Target, a bacterial cold-shock protein: MVVGKVKWFNESKGYGFIQQEENERDIFVHYSDIEGDGFRTLNEGDSVEFEPIEGPKGLQAKNVRKV

Starting binder, a 126-residue nanobody: QVQLVESGGGPVEAGGSLRLSCAASGRINRDYFLAWFRQAPGKEREFLSVLLLKARYTSIADSVKGRFTMSRDPAKITVYLQMNGLKPEDTAVYYCAAVSLNDPDDFLDAREFKDWGQGTQVTVSS

Computed backbone of the complex, before any changes:
Amino acid sequence: MVVGKVKWFNESKGYGFIQQEENERDIFVHYSDIEGDGFRTLNEGDSVEFEPIEGPKGLQAKNVRKV
Amino acid sequence: QVQLVESGGGPVEAGGSLRLSCAASGRINRDYFLAWFRQAPGKEREFLSVLLLKARYTSIADSVKGRFTMSRDPAKITVYLQMNGLKPEDTAVYYCAAVSLNDPDDFLDAREFKDWGQGTQVTVSS
Repeated sequence: MVVGKVKWFNESKGYGFIQQEENERDIFVHYSDIEGDGFRTLNEGDSVEFEPIEGPKGLQAKNVRKV
Repeated sequence: QVQLVESGGGPVEAGGSLRLSCAASGRINRDYFLAWFRQAPGKEREFLSVLLLKARYTSIADSVKGRFTMSRDPAKITVYLQMNGLKPEDTAVYYCAAVSLNDPDDFLDAREFKDWGQGTQVTVSS
């Protein structure tokens, strides 16, 4: 698990991007990979913990939770 | 309307390198994906790479990972495709494409892209 900050999240499309301080690449996040019940969304500036995994859309965040 | 102009194509020997450029203008802003596709004779357009202008996000197709790299010029809306280790099977017309980030459900799918350049021919000789 690593930590990053939500750069942007589009609620209507259900995806966004997380940035890490030392990395040049933003990490893709889909709403289905956000942990929790009910309304799965993120806000710009949220700190999140996640597992980075390579996938079809490049580096993707799994098991995303606000910290 | 978004206008896209590709350049940098041409003939190249196998093992060589080329750098393609795509200059974007018109009604384009940071809320756009810019992508590279290619179309070999008799085949459908193949996804190569995509970049989101408002993020440091890029993705590249497994088939060219390690050989091709997508980048951009931070001062202007220009994206590049650096192609190394070129092979005869890389011979194709290479296209730049753009779509607003709110439009596509699948930004790896050519059918989701609204604006296209005219293409630049890359021919790799053995």

The site comprised the target's strand residues Lys7, Trp8, Asn10, Tyr15, Phe17, Phe28 and Glu54, and its loop residues Lys13, Asn23 to Asp26, and Pro56 to Gly58. Numbering is sequential along each chain and follows no antibody scheme. All structures and binding effects described here, however plausible, were computed rather than measured. The starting nanobody could not be placed on the target with confidence.

## Variant 1: Ala55→Pro/Tyr57→His

The binder bearing Ala55→Pro/Tyr57→His in CDR2 was predicted to underperform the running best, at this point the starting design. Neither had a dependable pose, so contacts could not explain the difference. Both mutations were dropped.

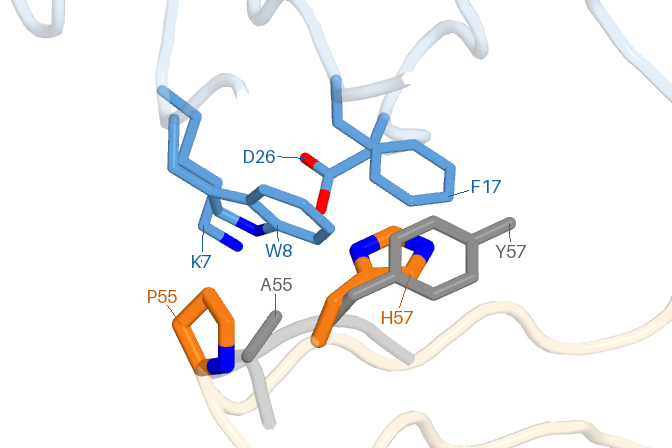
Ala55→Pro/Tyr57→His, with the old binder laid onto the new pose, showing old side chains in gray, new ones in orange and target Lys7, Trp8, Phe17 and Asp26 in blue. Only one of the repeated predictions is pictured each time, with dashes for its possible hydrogen bonds; a bond that most other predictions lack is treated as absent in the text.

## Variant 2: Thr58→Trp

Under Thr58→Trp in CDR2, modelled binding was better, and the variant became the running best. A well-defined pose emerged, in which Trp58 lay against target Arg25 and hydrogen-bonded to it through the binder's backbone. An indole offers a broad face to arginine's long chain and flat guanidinium group, which may have helped settle the loop.

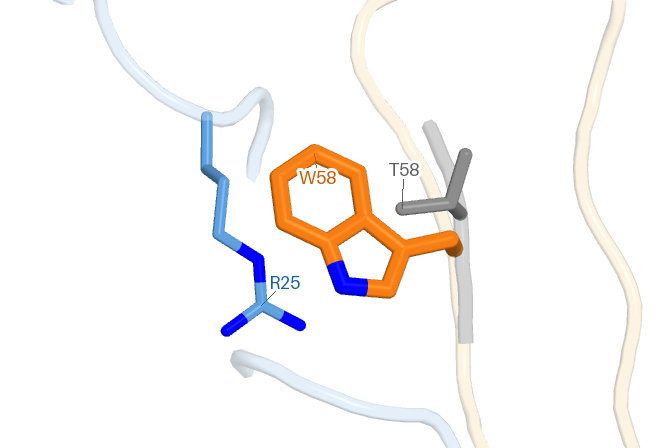
Thr58→Trp beside target Arg25.

## Variant 3: Trp58→Gln

Placed in the running best, Trp58→Gln seemed unfavorable to predicted binding and was rejected. The pose became uncertain again. Glutamine retains the backbone groups needed for the hydrogen bond to target Arg25, so the missing ring was the likelier cause.

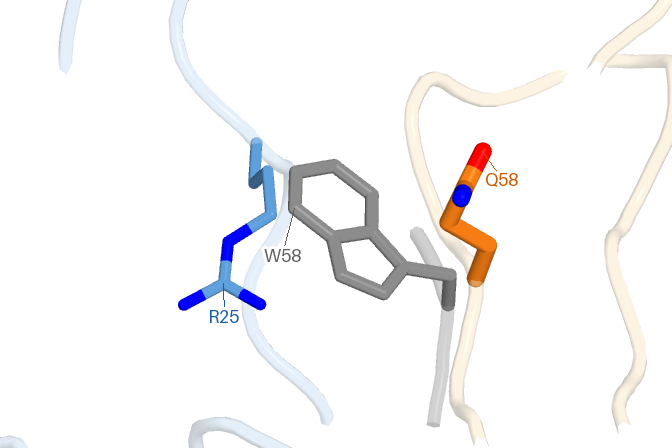
Trp58→Gln with target Arg25.

## Variant 4: Phe107→Ile

The Phe107→Ile variant, set against the running best, was a weaker binder in the model and was not kept. In CDR3, Phe107 had nestled among target Tyr15, Phe28 and Lys57, whereas isoleucine gave no reliable pose. Hydrophobicity alone appeared insufficient for this aromatic patch.

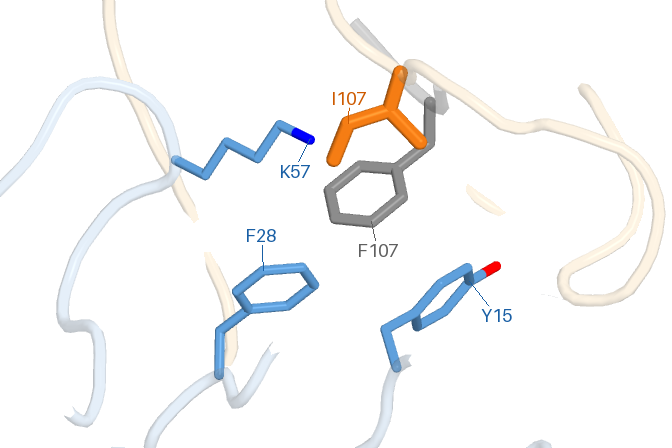
Phe107→Ile among target Tyr15, Phe28 and Lys57.

## Variant 5: Leu108→Phe

Computed affinity following Leu108→Phe in CDR3 turned out lower, and leucine stayed. Leu108 had rested on target Pro56 and Lys57, but the variant's placement was uncertain. A larger, stiffer ring may have fitted poorly against this target loop.

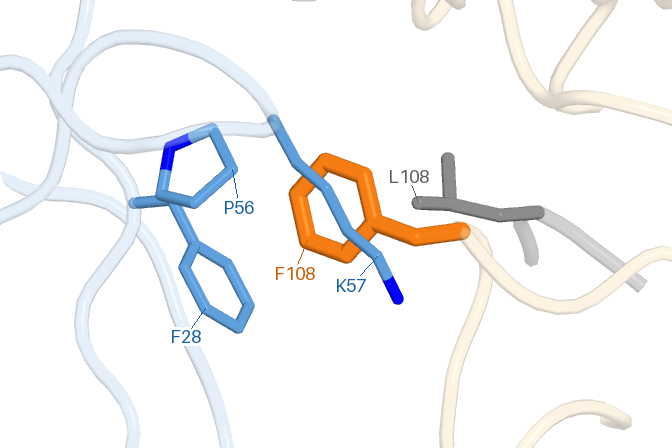
Leu108→Phe near target Phe28, Pro56 and Lys57.

## Variant 6: Trp58→Val

On the predictions, Trp58→Val was a loss for binding and was discarded. Like threonine and glutamine, valine failed to support a well-defined pose. A polar and a nonpolar replacement had now both fallen short, suggesting that target Arg25 favored tryptophan's large, flat surface.

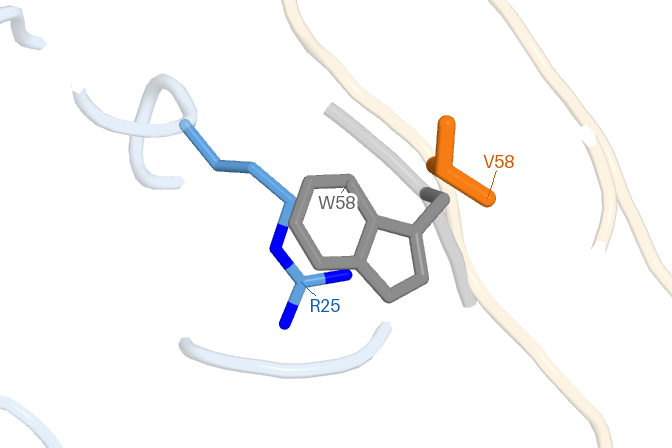
Trp58→Val with target Arg25.

## Variant 7: Phe107→Leu

The binder bearing Phe107→Leu was predicted to underperform the running best by a wide margin and was dropped. No dependable pose remained. Leucine branches at the same carbon as phenylalanine but probably could not reproduce the ring's fit against target Tyr15, Phe28 and Lys57.

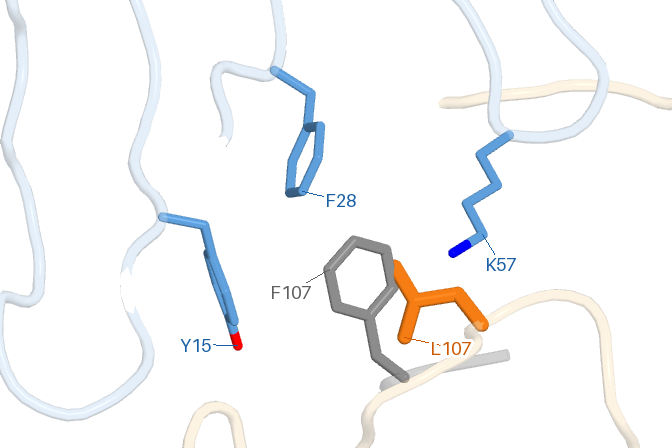
Phe107→Leu among target Tyr15, Phe28 and Lys57.

## Variant 8: Phe107→Val

Under Phe107→Val, modelled binding was far worse, and phenylalanine was retained. The variant could not be placed reliably, and valine was presumably too short to span target Tyr15, Phe28 and Lys57. All three aliphatic replacements thus pointed to a need for an aromatic ring.

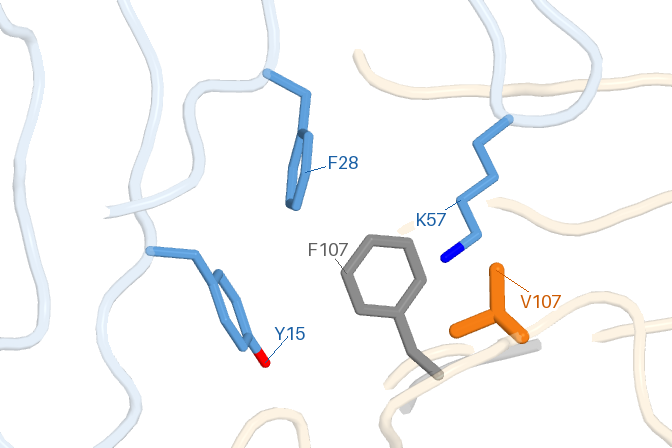
Phe107→Val among target Tyr15, Phe28 and Lys57.

## Variant 9: Ala55→Leu

Ala55→Leu in CDR2 seemed highly favorable to predicted binding and entered the running best alongside Trp58. Alanine had only grazed target Lys7 and Asp26, whereas leucine packed against both and reached target Phe17. The binder's Phe107 also gained contact with Phe17. The longer side chain probably filled a gap, bringing CDR2 and CDR3 together around one exposed ring.

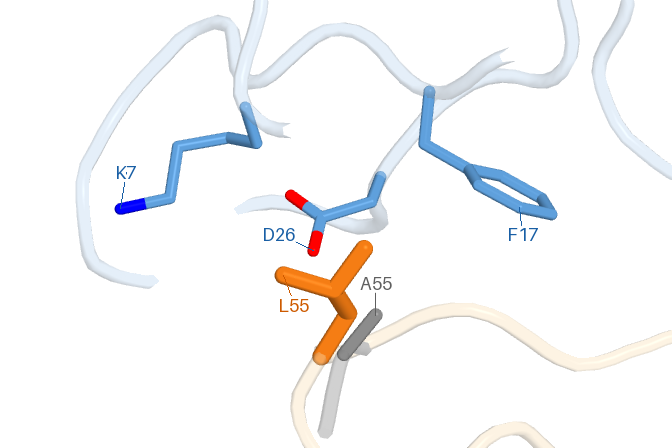
Ala55→Leu beside target Lys7, Phe17 and Asp26.

## Variant 10: Ser59→Ala/Asn102→Tyr

The Ser59→Ala/Asn102→Tyr variant was a stronger binder than the running best in the model and replaced it. In CDR2, Ser59 had hydrogen-bonded to the backbone of target Pro56 and Gly58 and packed on Lys57; alanine kept only the packing. In CDR3, residue 102 exchanged a hydrogen bond to target Asn10 for packing on Trp8. The lost hydrogen bonds may have been worth little because water competes for such groups, but the gain could not be assigned to either mutation.

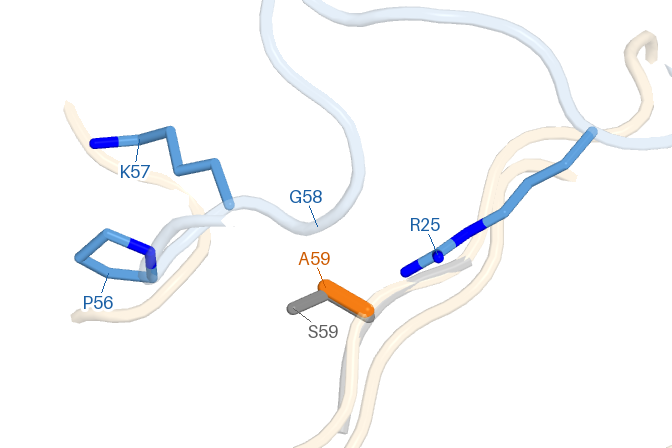
Ser59→Ala near target Arg25, Pro56, Lys57 and Gly58.

## Variant 11: Leu108→Phe

Computed affinity following Leu108→Phe, now in the updated background, turned out much lower, and the mutation was again rejected. Phenylalanine kept leucine's contact with target Lys57 but lost that with Pro56, while the binder's Tyr57 and Phe107 both lost their packing on Lys57. The ring apparently disturbed a target loop that several binder residues shared.

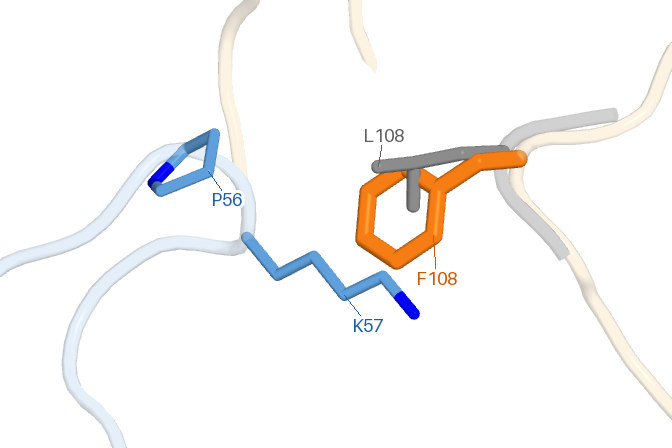
Leu108→Phe beside target Pro56 and Lys57.

## Variant 12: Ala59→Gly

Ala59→Gly amounted to a large predicted loss for binding and was not kept. Alanine had packed on target Lys57, whereas glycine merely brushed Pro56, Lys57 and Gly58. The binder's Leu55 and Tyr57 gained contacts, but its Phe33, Arg56 and Pro104 lost theirs with target Phe17, Glu24 and Tyr15, respectively. Removing the methyl group may have both left a void and loosened CDR2.

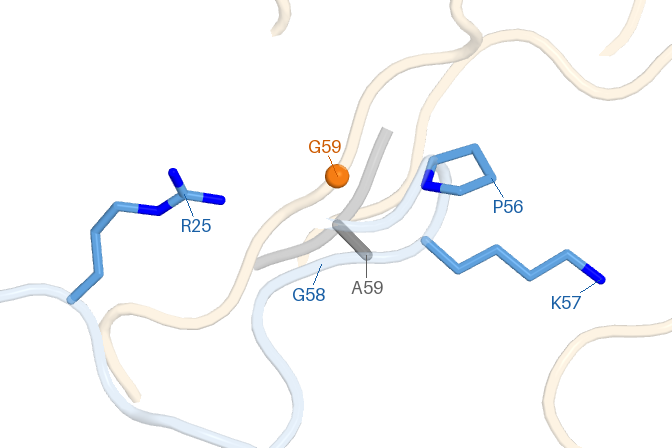
Ala59→Gly near target Arg25, Pro56, Lys57 and Gly58.

## Variant 13: Tyr102→Gln

The binder bearing Tyr102→Gln was predicted to perform much like the running best, which kept tyrosine. Glutamine gave up packing on target Trp8 and hydrogen-bonded to Asn10, as asparagine had. Elsewhere, the binder's Tyr57 gained contact with target Asp26, and its Leu101 lost a backbone hydrogen bond to Tyr15. Position 102 appeared able to use either aromatic or polar contact.

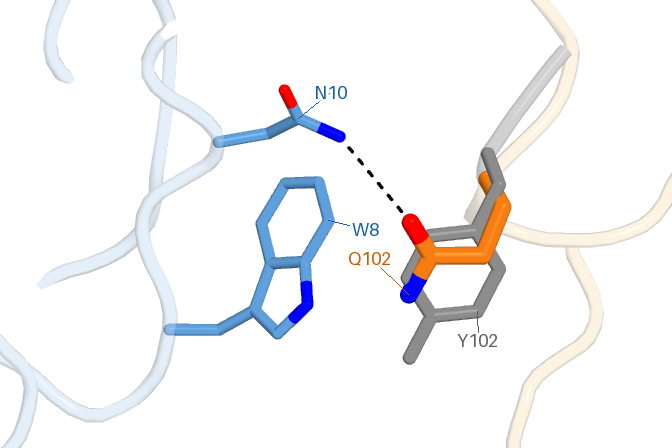
Tyr102→Gln beside target Trp8 and Asn10.

## Variant 14: Arg56→Gln/Phe107→Ala

Under Arg56→Gln/Phe107→Ala, modelled binding was far worse, and both mutations were dropped. Arg56 in CDR2 had packed on target Glu24 and made backbone hydrogen bonds with Asp26, while Phe107 had contacted target Tyr15, Phe17, Phe28 and Lys57. The variant had no trustworthy pose. Losing the ring could have sufficed, given the earlier results at position 107, but the two effects were not separated.

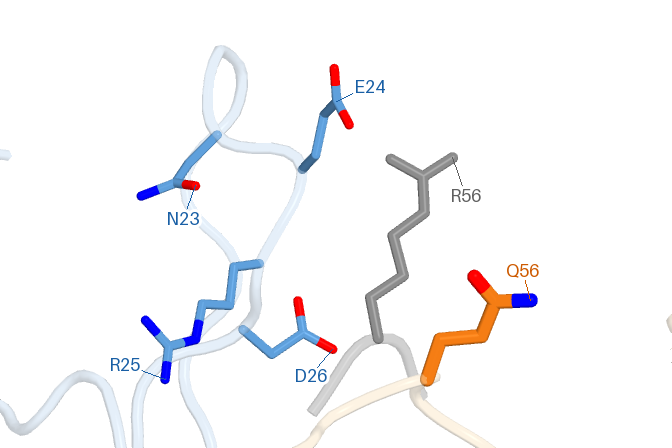
Arg56→Gln near target Asn23, Glu24, Arg25 and Asp26, with the variant laid onto the earlier design's pose.

## Variant 15: Leu101→Met

Leu101→Met in CDR3 seemed inconsequential for predicted binding, and leucine remained. Both residues packed on target Trp8 and made a backbone hydrogen bond to Tyr15. Two nonpolar side chains of similar size apparently covered the indole about equally well.

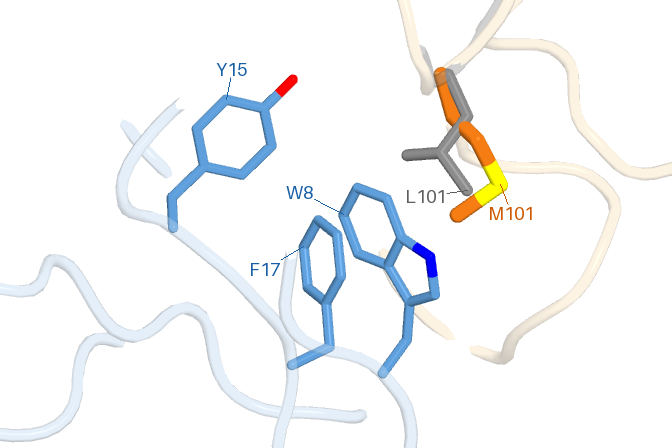
Leu101→Met near target Trp8, Tyr15 and Phe17.

## Variant 16: Leu52→Val

The Leu52→Val variant, set against the running best, was a weaker binder in the model and was discarded. Leu52 in CDR2 had reached target Phe17, whereas the shorter valine made no consistent contact with the target. The binder's Phe107 also lost contact with Phe17, suggesting that the side chains around this ring supported one another.

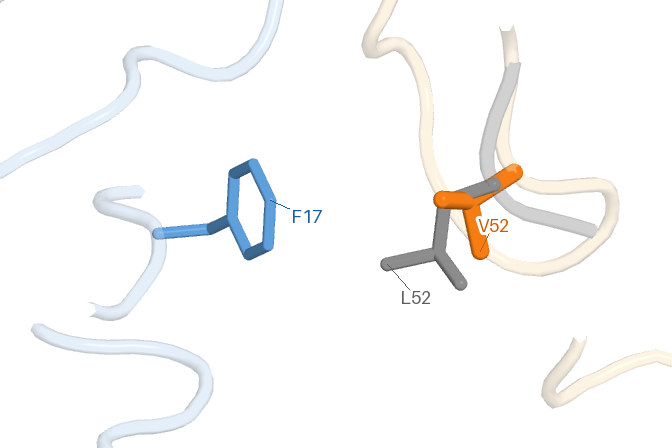
Leu52→Val beside target Phe17.

## Variant 17: Pro104→Val/Asp105→Phe

Computed affinity following Pro104→Val/Asp105→Phe in CDR3 was essentially unchanged, and the pair was not adopted. Valine preserved proline's backbone hydrogen bond to target Tyr15, while phenylalanine replaced aspartate's salt bridge to target Lys13 with packing. The binder's Asp103 lost its backbone hydrogen bond to Lys13, but its Tyr102 gained one there and another hydrogen bond to target Trp8. These exchanges may have balanced, since lysine offers both a charged tip and a nonpolar stem.

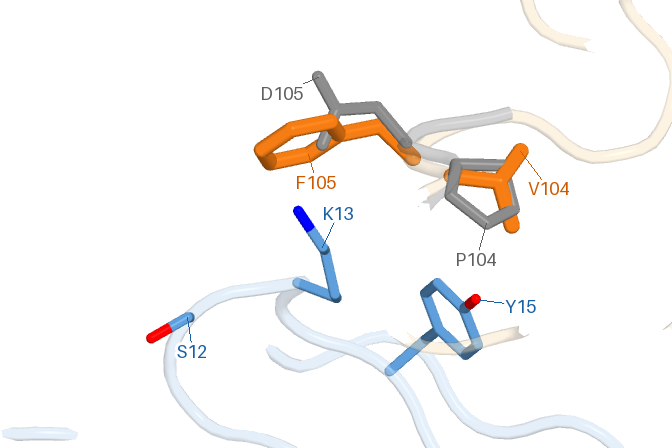
Pro104→Val/Asp105→Phe near target Ser12, Lys13 and Tyr15.

## Variant 18: Phe33→Val/Leu55→Phe

By the model's account, Phe33→Val/Leu55→Phe was a large loss for binding, and neither mutation was kept. In CDR1, Phe33 had packed on target Phe17, but valine made no lasting contact. Phe55 added target Trp8 and Asp26 to leucine's contacts with Lys7 and Phe17. The binder's Arg56, Tyr57 and Leu101 also gained contacts, while its Phe107 lost target Lys57 and its Leu108 lost Pro56. A gap at position 33, crowding at position 55 or both could have shifted the interface.

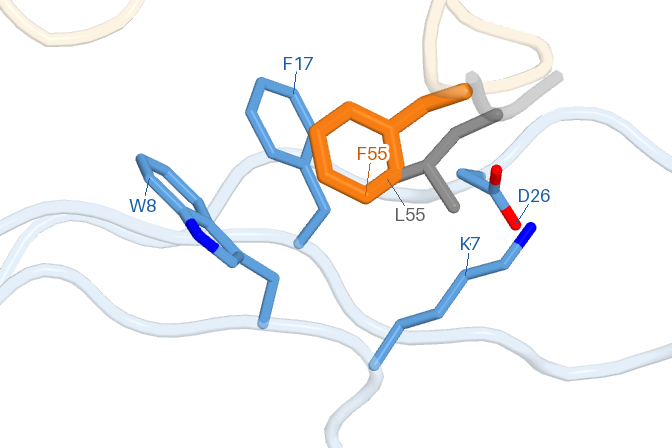
Leu55→Phe among target Lys7, Trp8, Phe17 and Asp26.

## Variant 19: Arg56→Tyr

The binder bearing Arg56→Tyr was predicted to underperform the running best, and arginine was retained. Tyrosine preserved the backbone hydrogen bonds with target Asp26 and extended the packing from Glu24 to Asn23 and Arg25, so the contacts did not explain the decline. Arginine's positive charge may have suited the acidic Glu24 and Asp26, although no salt bridge was seen.

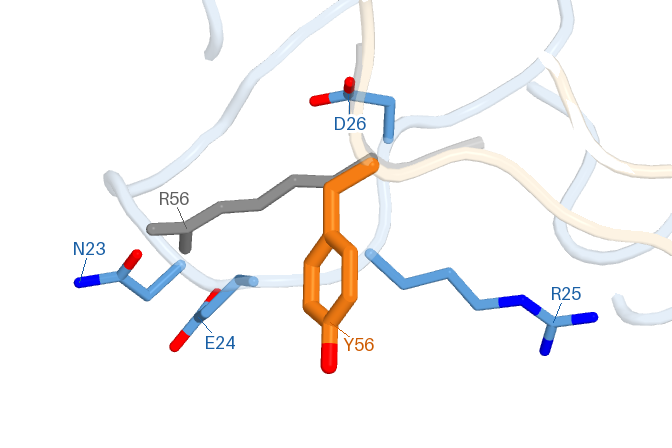
Arg56→Tyr beside target Asn23, Glu24, Arg25 and Asp26.

## Best design and target preferences

The best design overall was variant 10, which carried Ala55→Leu/Thr58→Trp/Ser59→Ala/Asn102→Tyr. It had a confidently modelled interface and was predicted to bind far better than the starting nanobody.

Final sequence: QVQLVESGGGPVEAGGSLRLSCAASGRINRDYFLAWFRQAPGKEREFLSVLLLKLRYWAIADSVKGRFTMSRDPAKITVYLQMNGLKPEDTAVYYCAAVSLYDPDDFLDAREFKDWGQGTQVTVSS

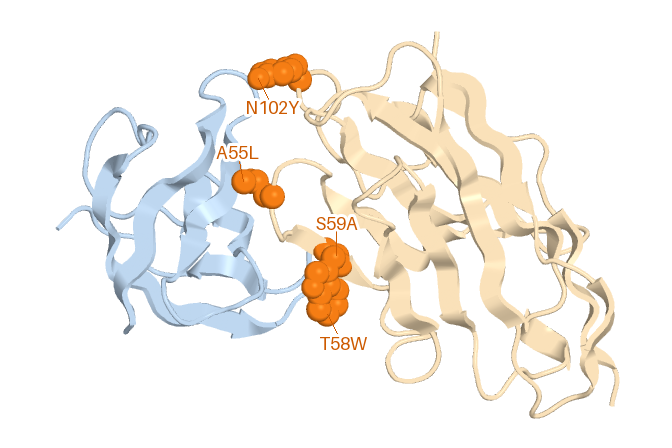
The final complex, with the target in pale blue, the binder in pale orange and side chains that differ from the start as orange spheres.

The predictions favored close nonpolar packing over the target's exposed aromatic residues. Target Phe17 was the hub, surrounded by the binder's Phe33, Leu52, Leu55, Tyr57 and Phe107. Position 107 called for an aromatic ring, which also reached target Tyr15, Phe28 and Lys57, and positions 52 and 55 did best with the reach of leucine.

Along the target's loops, the predictions favored tryptophan at binder position 58 against Arg25, and arginine at position 56 near Glu24 and Asp26. The target's Pro56 to Gly58 loop was best matched by a small side chain at binder position 59 and leucine at position 108. Salt bridges also joined binder Asp106 to target Lys57 and framework Lys65 to target Glu54, although neither was tested. Binder positions 101, 102, 104 and 105, facing target Trp8, Lys13 and Tyr15, tolerated the alternatives tried.

The predictions argued against replacing the binder's Phe107 or Trp58 with smaller nonaromatic residues, shortening Leu52, reducing Ala59 to glycine, or placing a ring at position 56 or 108. Additional contacts were not reliably beneficial, and the favored designs preserved the packing around target Phe17 and Lys57 together.